Mutating a 64-residue minibinder against a Flexivirga septum formation-related domain-containing protein

Target sequence, possibly one domain of the protein: MLRTWSCNNALAGYLGSPSSGFARILAQPVPASTDPNAAHQIVCAAAVTKPDDSGYEEISYRLKNRIKDKGYTNYRICTSDRPSKTDSPHIVPCTQAHKAETIGGYVIGKADGKYPGSKTVDKRALAKCVPLAKTYLGGARGDVIASANSTGKSGWQRGTTMTACFVEATKGTFTKPLKGMKNKPLSAYK

Starting binder: MTELPPPYDLDLDEPIIEVVYPPPGGNRLRARVYDEDTDEPVAILDIEEDEDGEFTITRAYRID

Here is the predicted structure of the unmutated complex.
Amino acid sequence: MLRTWSCNNALAGYLGSPSSGFARILAQPVPASTDPNAAHQIVCAAAVTKPDDSGYEEISYRLKNRIKDKGYTNYRICTSDRPSKTDSPHIVPCTQAHKAETIGGYVIGKADGKYPGSKTVDKRALAKCVPLAKTYLGGARGDVIASANSTGKSGWQRGTTMTACFVEATKGTFTKPLKGMKNKPLSAYK
Amino acid sequence: MTELPPPYDLDLDEPIIEVVYPPPGGNRLRARVYDEDTDEPVAILDIEEDEDGEFTITRAYRID
């Protein structure tokens, strides 16, 4: 529990942005020793996932400060389902038509990992995600809304206390990042 | 590059290592460890996911 929480919490700082904790870059805790009596020490293996979530990408560049230097958008996760309508939205490459894209993510639980219940988690998640979406879009709108997808009770018990923040289209699809769309119609992003 | 014997008790100052080379379709990963101060690679680790989804170091190499 604490090891997974520590990796998730450290990853955002390593990537150079507090809101980068949920991207196509993830960190897996790995015991630093194969001796079970010394398994209290870990390393966090940061990896870039493929856009379709089918595995990991080979990279030739450093991940340290990667999001600070290159921006979050290149590592956003896109889904063909609305995250507000399902706990498990289907991940697709962002070059395909999709209904939602991540705009950032947060570790919203404390290190002790106590699950506060789904209603409380949803409230905490939207408190983070609504302002992030407003800044990302350049305003609030009815046809593209903020939503959040958070780890559930079992994830919290394993130390994954993460929230992914999305902007999602209530109708239709898009293929281009919606950053800075302001009042432009969604059809301009198809 | 010198392969290290088990157990792989890595005393690392920086807890983040970077996965650079996953084979296609595999659950095996290769990661580089970078020195926090010099930003130079100092070790390579092979990491495997077991049937329960747990990652473990299976080989380690020190970079001269």
């Amino acid at each position: 529990m604490l090891r997974t929480w520590s990796c998730n919490n450290a990853l955002a700082g390593y990537l150079g942005s507090p809101s980068s904790g949920f991207a196509r870059i993830l960190a897996q805790p790995v015991p630093a020793s194969t001796d079970p009596n010394a398994a209290h020490q870990i390393v966090c293996a940061a990896a870039v996932t493929k856009p379709d979530d089918s595995g990991y990408e080979e990279i030739s560049y450093r991940l340290k400060n990667r999001i600070k230097d290159k921006g979050y958008t290149n590592y956003r996760i896109c889904t063909s389902d609305r995250p507000s309508k399902t706990d498990s939205p289907h991940i697709v490459p962002c070059t395909q038509a999709h209904k939602a894209e991540t705009i950032g993510g947060y570790v919203i639980g404390k290190a002790d990992g106590k699950y506060p219940g789904s209603k409380t988690v949803d409230k905490r998640a939207l408190a983070k995600c609504v302002p992030l979406a407003k800044t990302y879009l350049g305003g609030a709108r009815g046809d593209v809304i903020a939503s959040a997808n958070s780890t559930g009770k079992s994830g919290w018990q394993r130390g994954t206390t993460m929230t992914a923040c999305f902007v999602e289209a209530t109708k239709g699809t898009f293929t281009k990042p919606l950053k800075g769309m302001k009042n432009k119609p969604l059809s301009a992003y198809k | 590059m010198t392969e290290l014997p088990p157990p792989y008790d890595l005393d690392l100052d920086e807890p983040i290592i970077e996965v650079v080379y996953p084979p296609p379709g595999g659950n095996r990963l290769r990661a580089r460890v970078y020195d926090e101060d010099t930003d130079e690679p100092v070790a390579i680790l092979d990491i495997e996911e077991d049937e329960d989804g747990e990652f473990t170091i299976t080989r380690a190499y020190r970079i001269d």

The site centred on target strand residues I42 to A47, together with a helical patch around target A10 and Y14, a strand and loop from target Q28 to D35, and a loop from target Y56 to K64. The binder's first strand paired with the backbone of target C44 and A46. Below, target residues are labelled as such, and all others belong to the binder.

Every structure and outcome here reflects a computed view of the interface, and none was measured at the bench. Each step mutated the template, meaning the best design so far, which was initially the starting binder.

1. L12Y/E18Q ranked far lower than the template. E18, on the first strand, had formed a salt bridge with target R62 and hydrogen bonds to target Y14 and the backbone of target L63 and K64. Neutral Q18 kept none of these, which suggests that the carboxylate mattered. Loop residue 12 also stopped packing against target V43, so either mutation could have contributed.

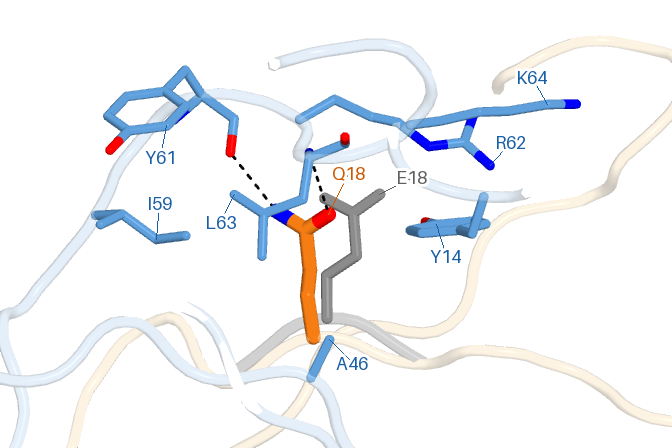
E18Q, with the old side chain in gray, the new one in orange, and target residues including Y14, R62, L63 and K64 in blue. Only one of the repeated predictions is pictured each time, with dashes for its possible hydrogen bonds; some don't hold up in repeat predictions, and the text doesn't count them.

2. Y8S/D9Q reduced predicted binding. In the binder's N-terminal loop, Y8 had rested against target T34 and D9 against target S33. S8 only grazed target A32 and Q9 found no steady partner, so the loop probably lost some of its hold.

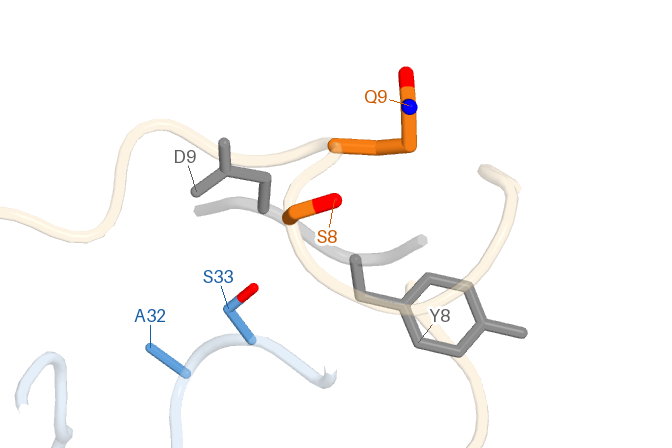
Y8S and D9Q near target A32 and S33, with the old binder overlaid on the new pose.

3. E18T/T56P gave a large predicted loss. T18 still lay against target R62 and L63 and hydrogen bonded to the latter's backbone, but the short, neutral side chain lost the salt bridge and the bonds to target Y14 and K64. Position 56 made little contact either way, although proline may have disturbed the fourth strand.

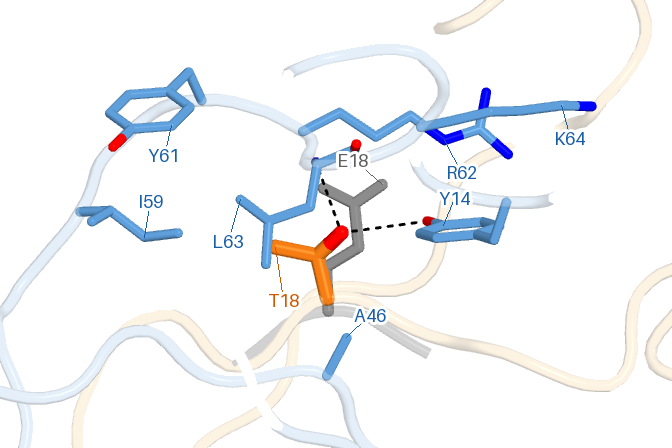
E18T among target Y14, R62, L63 and K64.

4. P15V/D39K weakened the modelled interaction. V15, just before the first strand, preserved the backbone hydrogen bond with target C44. The clearer change was in the loop at 39, where lysine removed a second salt bridge to target R62 and left a positive charge near that arginine.

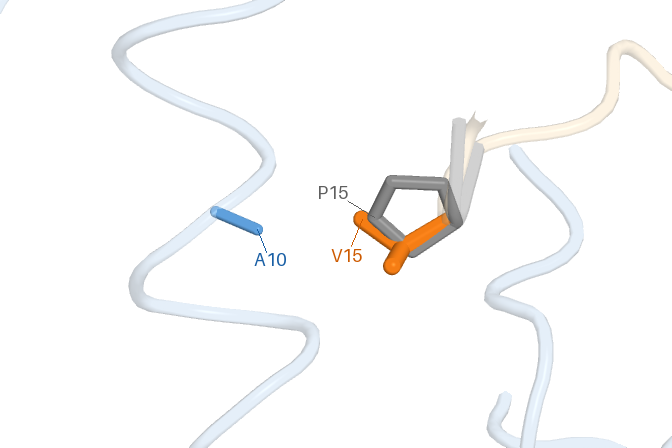
P15V beside target A10.

5. I17M/D39G was predicted to be harmful. M17 retained the first strand's pairing and its packing against target V43 and A45, and also reached target V30. G39 gave up the salt bridge with target R62, a plausible cause shared with step 4, though neither step isolated it.

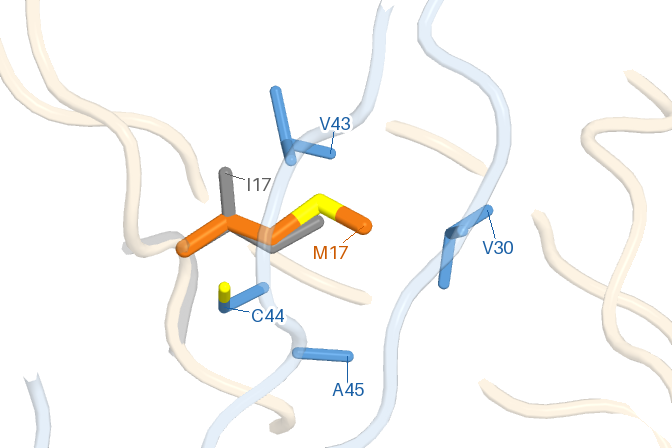
I17M with target V30, V43, C44 and A45.

6. L10A/Y34W sharply reduced predicted binding. Loop residue A10 kept the backbone hydrogen bond with target A32 and added packing there, while W34 on the second strand leaned on target R62 as tyrosine had. The contacts do not explain so large a drop.

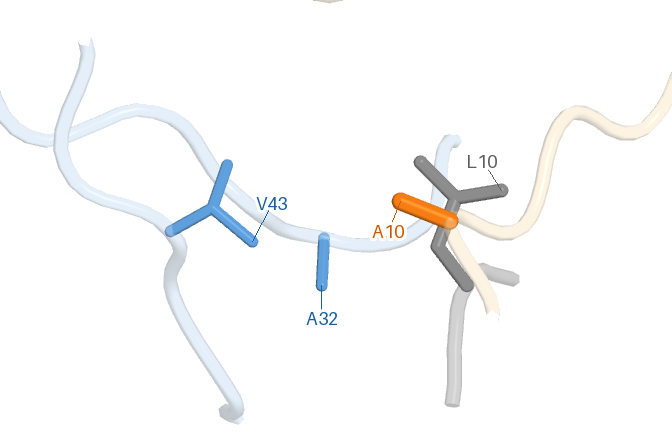
L10A near target A32 and V43.

7. D9E/I16P ranked lower. I16, on the first strand, had packed against target A10 and Y14, and proline exchanged the first of these for target C44. Neighbouring P15 lost its backbone bond to target C44 and V19 its packing against target A45 and A46, consistent with proline distorting the strand. E9 only brushed target A32 and S33.

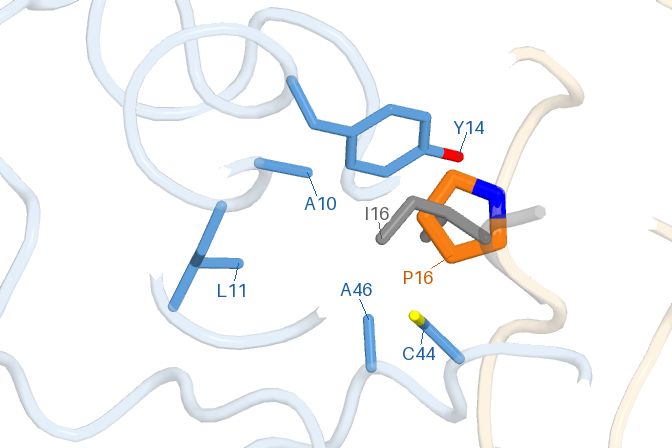
I16P with target A10, L11, Y14, C44 and A46.

8. Y8A/D9S produced a predicted loss. Alanine kept only a trace of the tyrosine's contact with target T34, and S9 no longer rested on target S33. As in step 2, removing the ring and changing its neighbour appeared to loosen the loop.

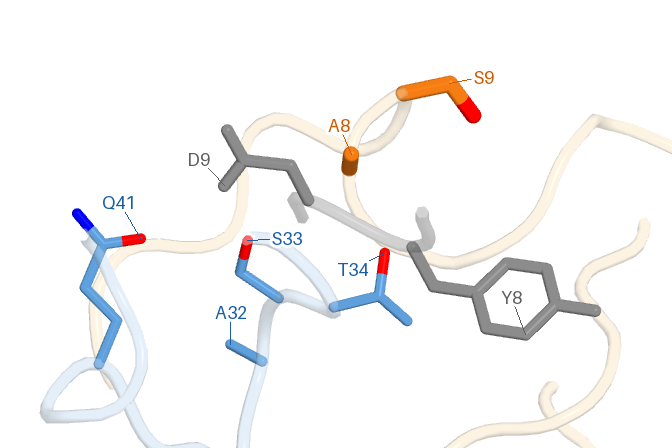
Y8A and D9S near target A32, S33, T34 and Q41.

9. I17V/F55H left predicted binding essentially unchanged, and the starting binder remained the template. Valine, beta-branched like isoleucine and well suited to a strand, reproduced the contacts at 17. H55, on the fourth strand, stayed against target Q28 and added target V30 without a net benefit for the pair.

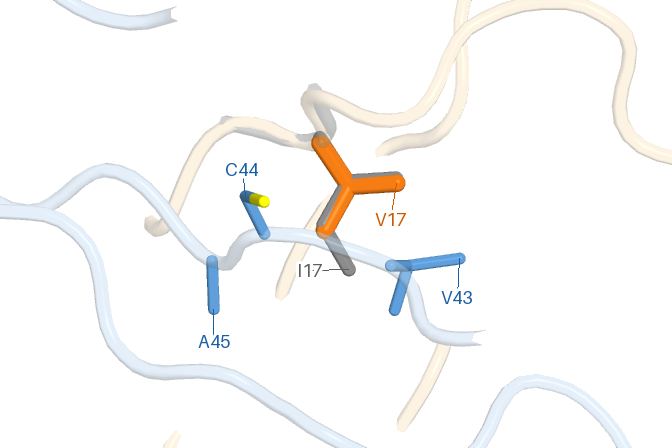
I17V beside target V43, C44 and A45.

10. V20S/I57L made the modelled interaction weaker. S20 held the backbone hydrogen bond with target I59, while L57 on the fourth strand kept target A32 but lost target V30. Both mutations removed beta-branched residues from strands, which may have outweighed new contacts elsewhere, including a hydrogen bond from E49 to target Y56.

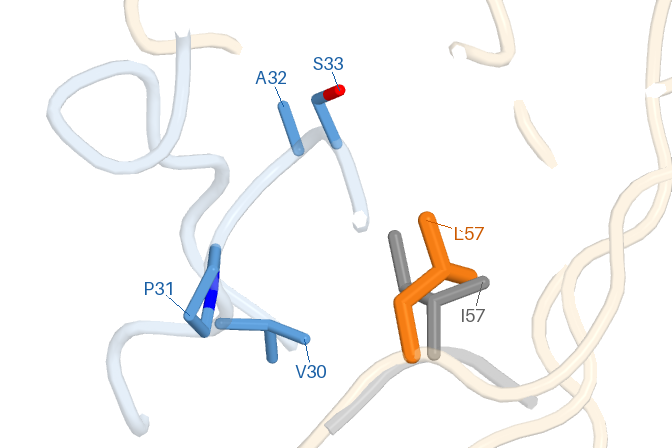
I57L with target V30, P31, A32 and S33.

11. D9T/F55L improved predicted binding and became the template. T9 kept the packing against target S33 and added a hydrogen bond to it, and Y8 gained a backbone hydrogen bond to the same serine. L55 met target Q28 and V30, the latter a good nonpolar match. Position 55 had also reached target V30 in designs that did not improve, so threonine is a tempting explanation, but it was not tested alone.

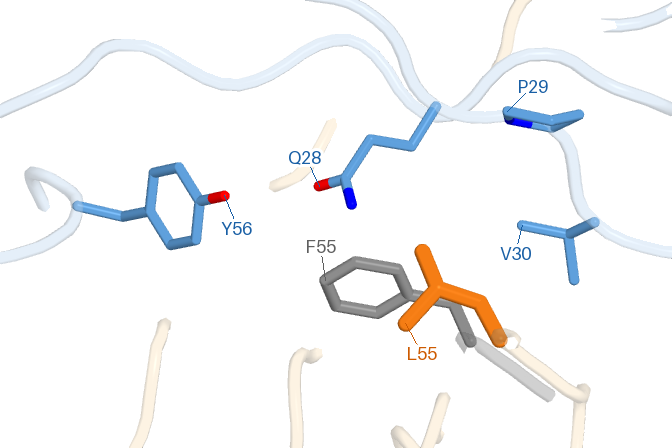
F55L with target Q28, P29, V30 and Y56.

12. I16T/L29Q ranked far below the new template. The smaller, more polar T16 retained target Y14 but lost target A10. As with proline at this position, the bond between P15 and target C44 disappeared, and E14 and V19 lost packing too. Q29 on the second strand still touched target Y56, so the visible damage centred on position 16.

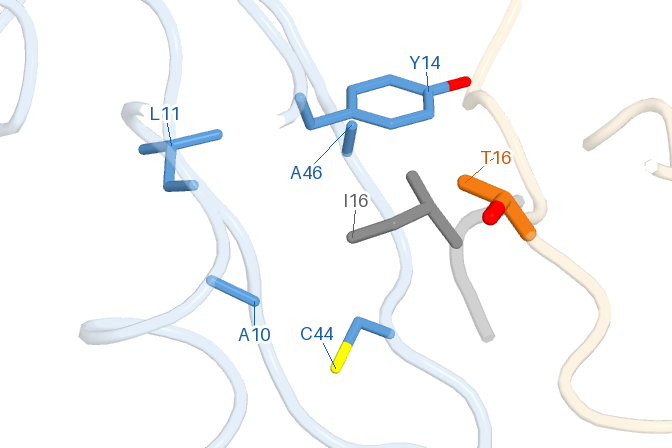
I16T near target A10, L11, Y14 and C44.

13. L10T/A60S was predicted to be harmful. In this template, L10 both hydrogen bonded to the backbone of target A32 and packed against target V43, whereas threonine merely skimmed them. Y8 also lost its bond to target S33. Position 60, on the fourth strand, had no steady target contact, making the loop the likelier source of the loss.

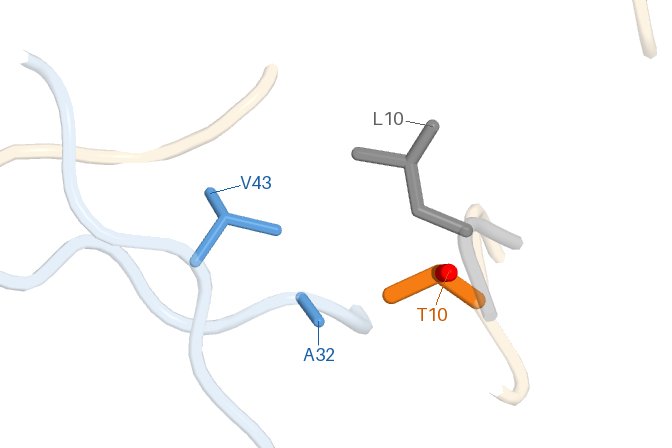
L10T beside target A32 and V43.

14. P23L/T56S brought a predicted gain, and both mutations were carried forward. Loop residue 23 had no steady target contact before or after, and residue 56 only grazed target V30. P7 picked up target A38, while P22 lost its packing against target Y56, E57 and E58. These contacts offer no clear reason for the gain.

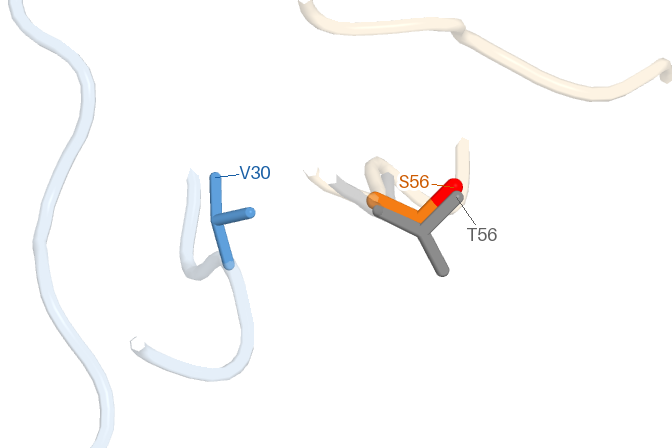
T56S next to target V30.

15. L10R/L12F made the modelled interaction much weaker. L10 had engaged target A32 and V43, and L12 had made a backbone hydrogen bond to target Q41, but neither replacement held a steady contact. Y8 also lost its bonds to target S33 and T34. A charge at a nonpolar patch, a bulkier ring at 12, or both may have displaced the loop.

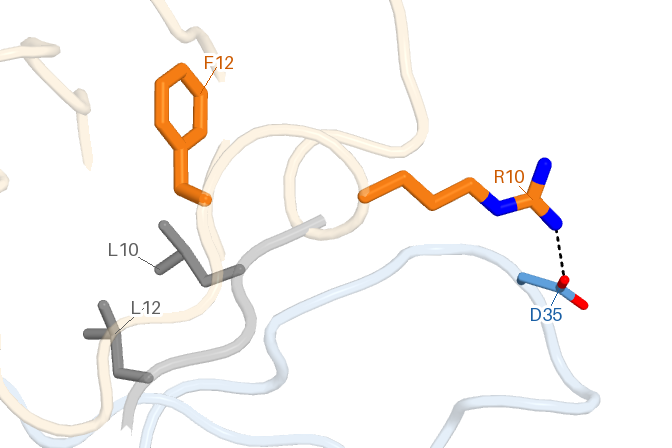
L10R and L12F with target D35, the old binder overlaid on the new pose.

16. I16F/Y21E ranked higher and became the template. F16 kept target A10 and Y14 and extended to target L11 and C44, apparently filling the nonpolar space between helix and strand more completely. E21, on the first strand, stayed against target E58 despite their like charges. That makes phenylalanine the more plausible source of the gain, although the two were not separated.

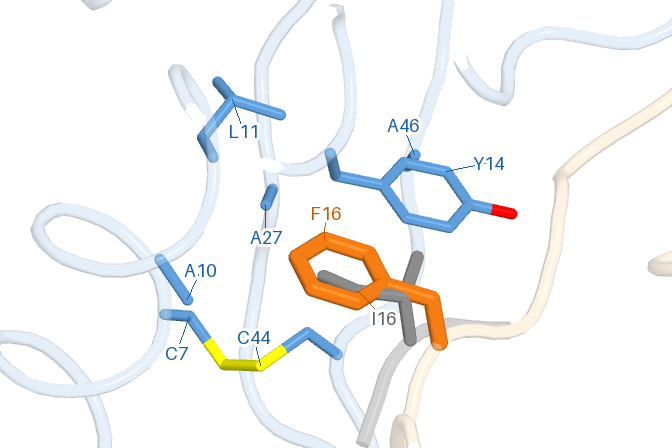
I16F among target C7, A10, L11, Y14 and C44.

17. P7A/E14L reduced predicted binding. Loop residue E14 had packed against target Y14 and, in this template, formed a salt bridge with target K64. Leucine lost both and only brushed target I42. Position 7 was at the fringe of the interface with either side chain, so losing the glutamate probably mattered more.

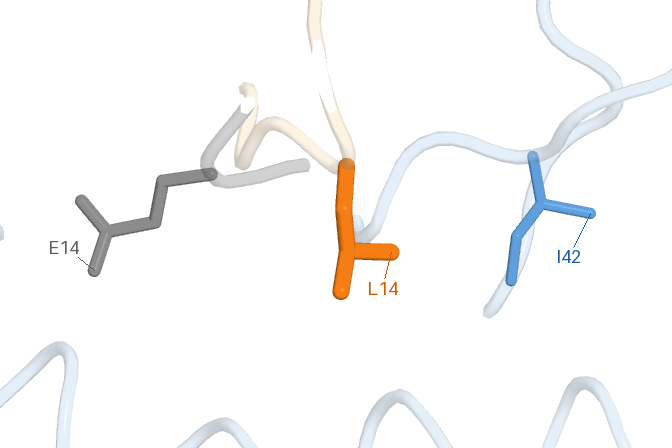
E14L near target I42, with the old binder overlaid on the new pose.

The best design came from step 16. It carried D9T/I16F/Y21E/P23L/F55L/T56S, ranked far higher than the start, and had a confidently predicted interface.

Final binder: MTELPPPYTLDLDEPFIEVVEPLPGGNRLRARVYDEDTDEPVAILDIEEDEDGELSITRAYRID

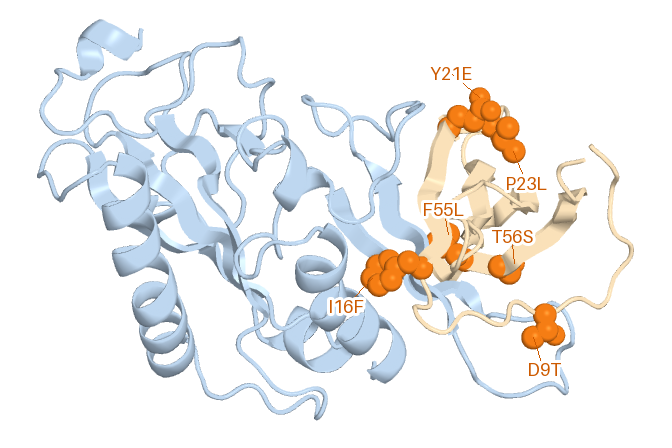
The final complex, with the target in pale blue, the binder in pale orange, and side chains that differ from the start as orange spheres.

For this target, the predictions favor a binder whose residues 15 to 20 pair with the backbone of target C44, A46 and I59. Because mutations came in pairs, the side-chain preferences are inferences. Position 16 appears to want a large hydrophobic residue such as phenylalanine against the target helix, and 17 accepts isoleucine or valine. Acidic residues suit the target's basic loop: E18 and D39 for target R62, and E14 for target K64. Along target A32 to T34, the favored combination is Y8, T9 and L10, with L55 and I57 covering target V30.

The predictions argue against neutralizing or reversing those three acidic charges, putting proline or threonine at 16, shrinking Y8, or exchanging L10 for a small, polar or charged residue.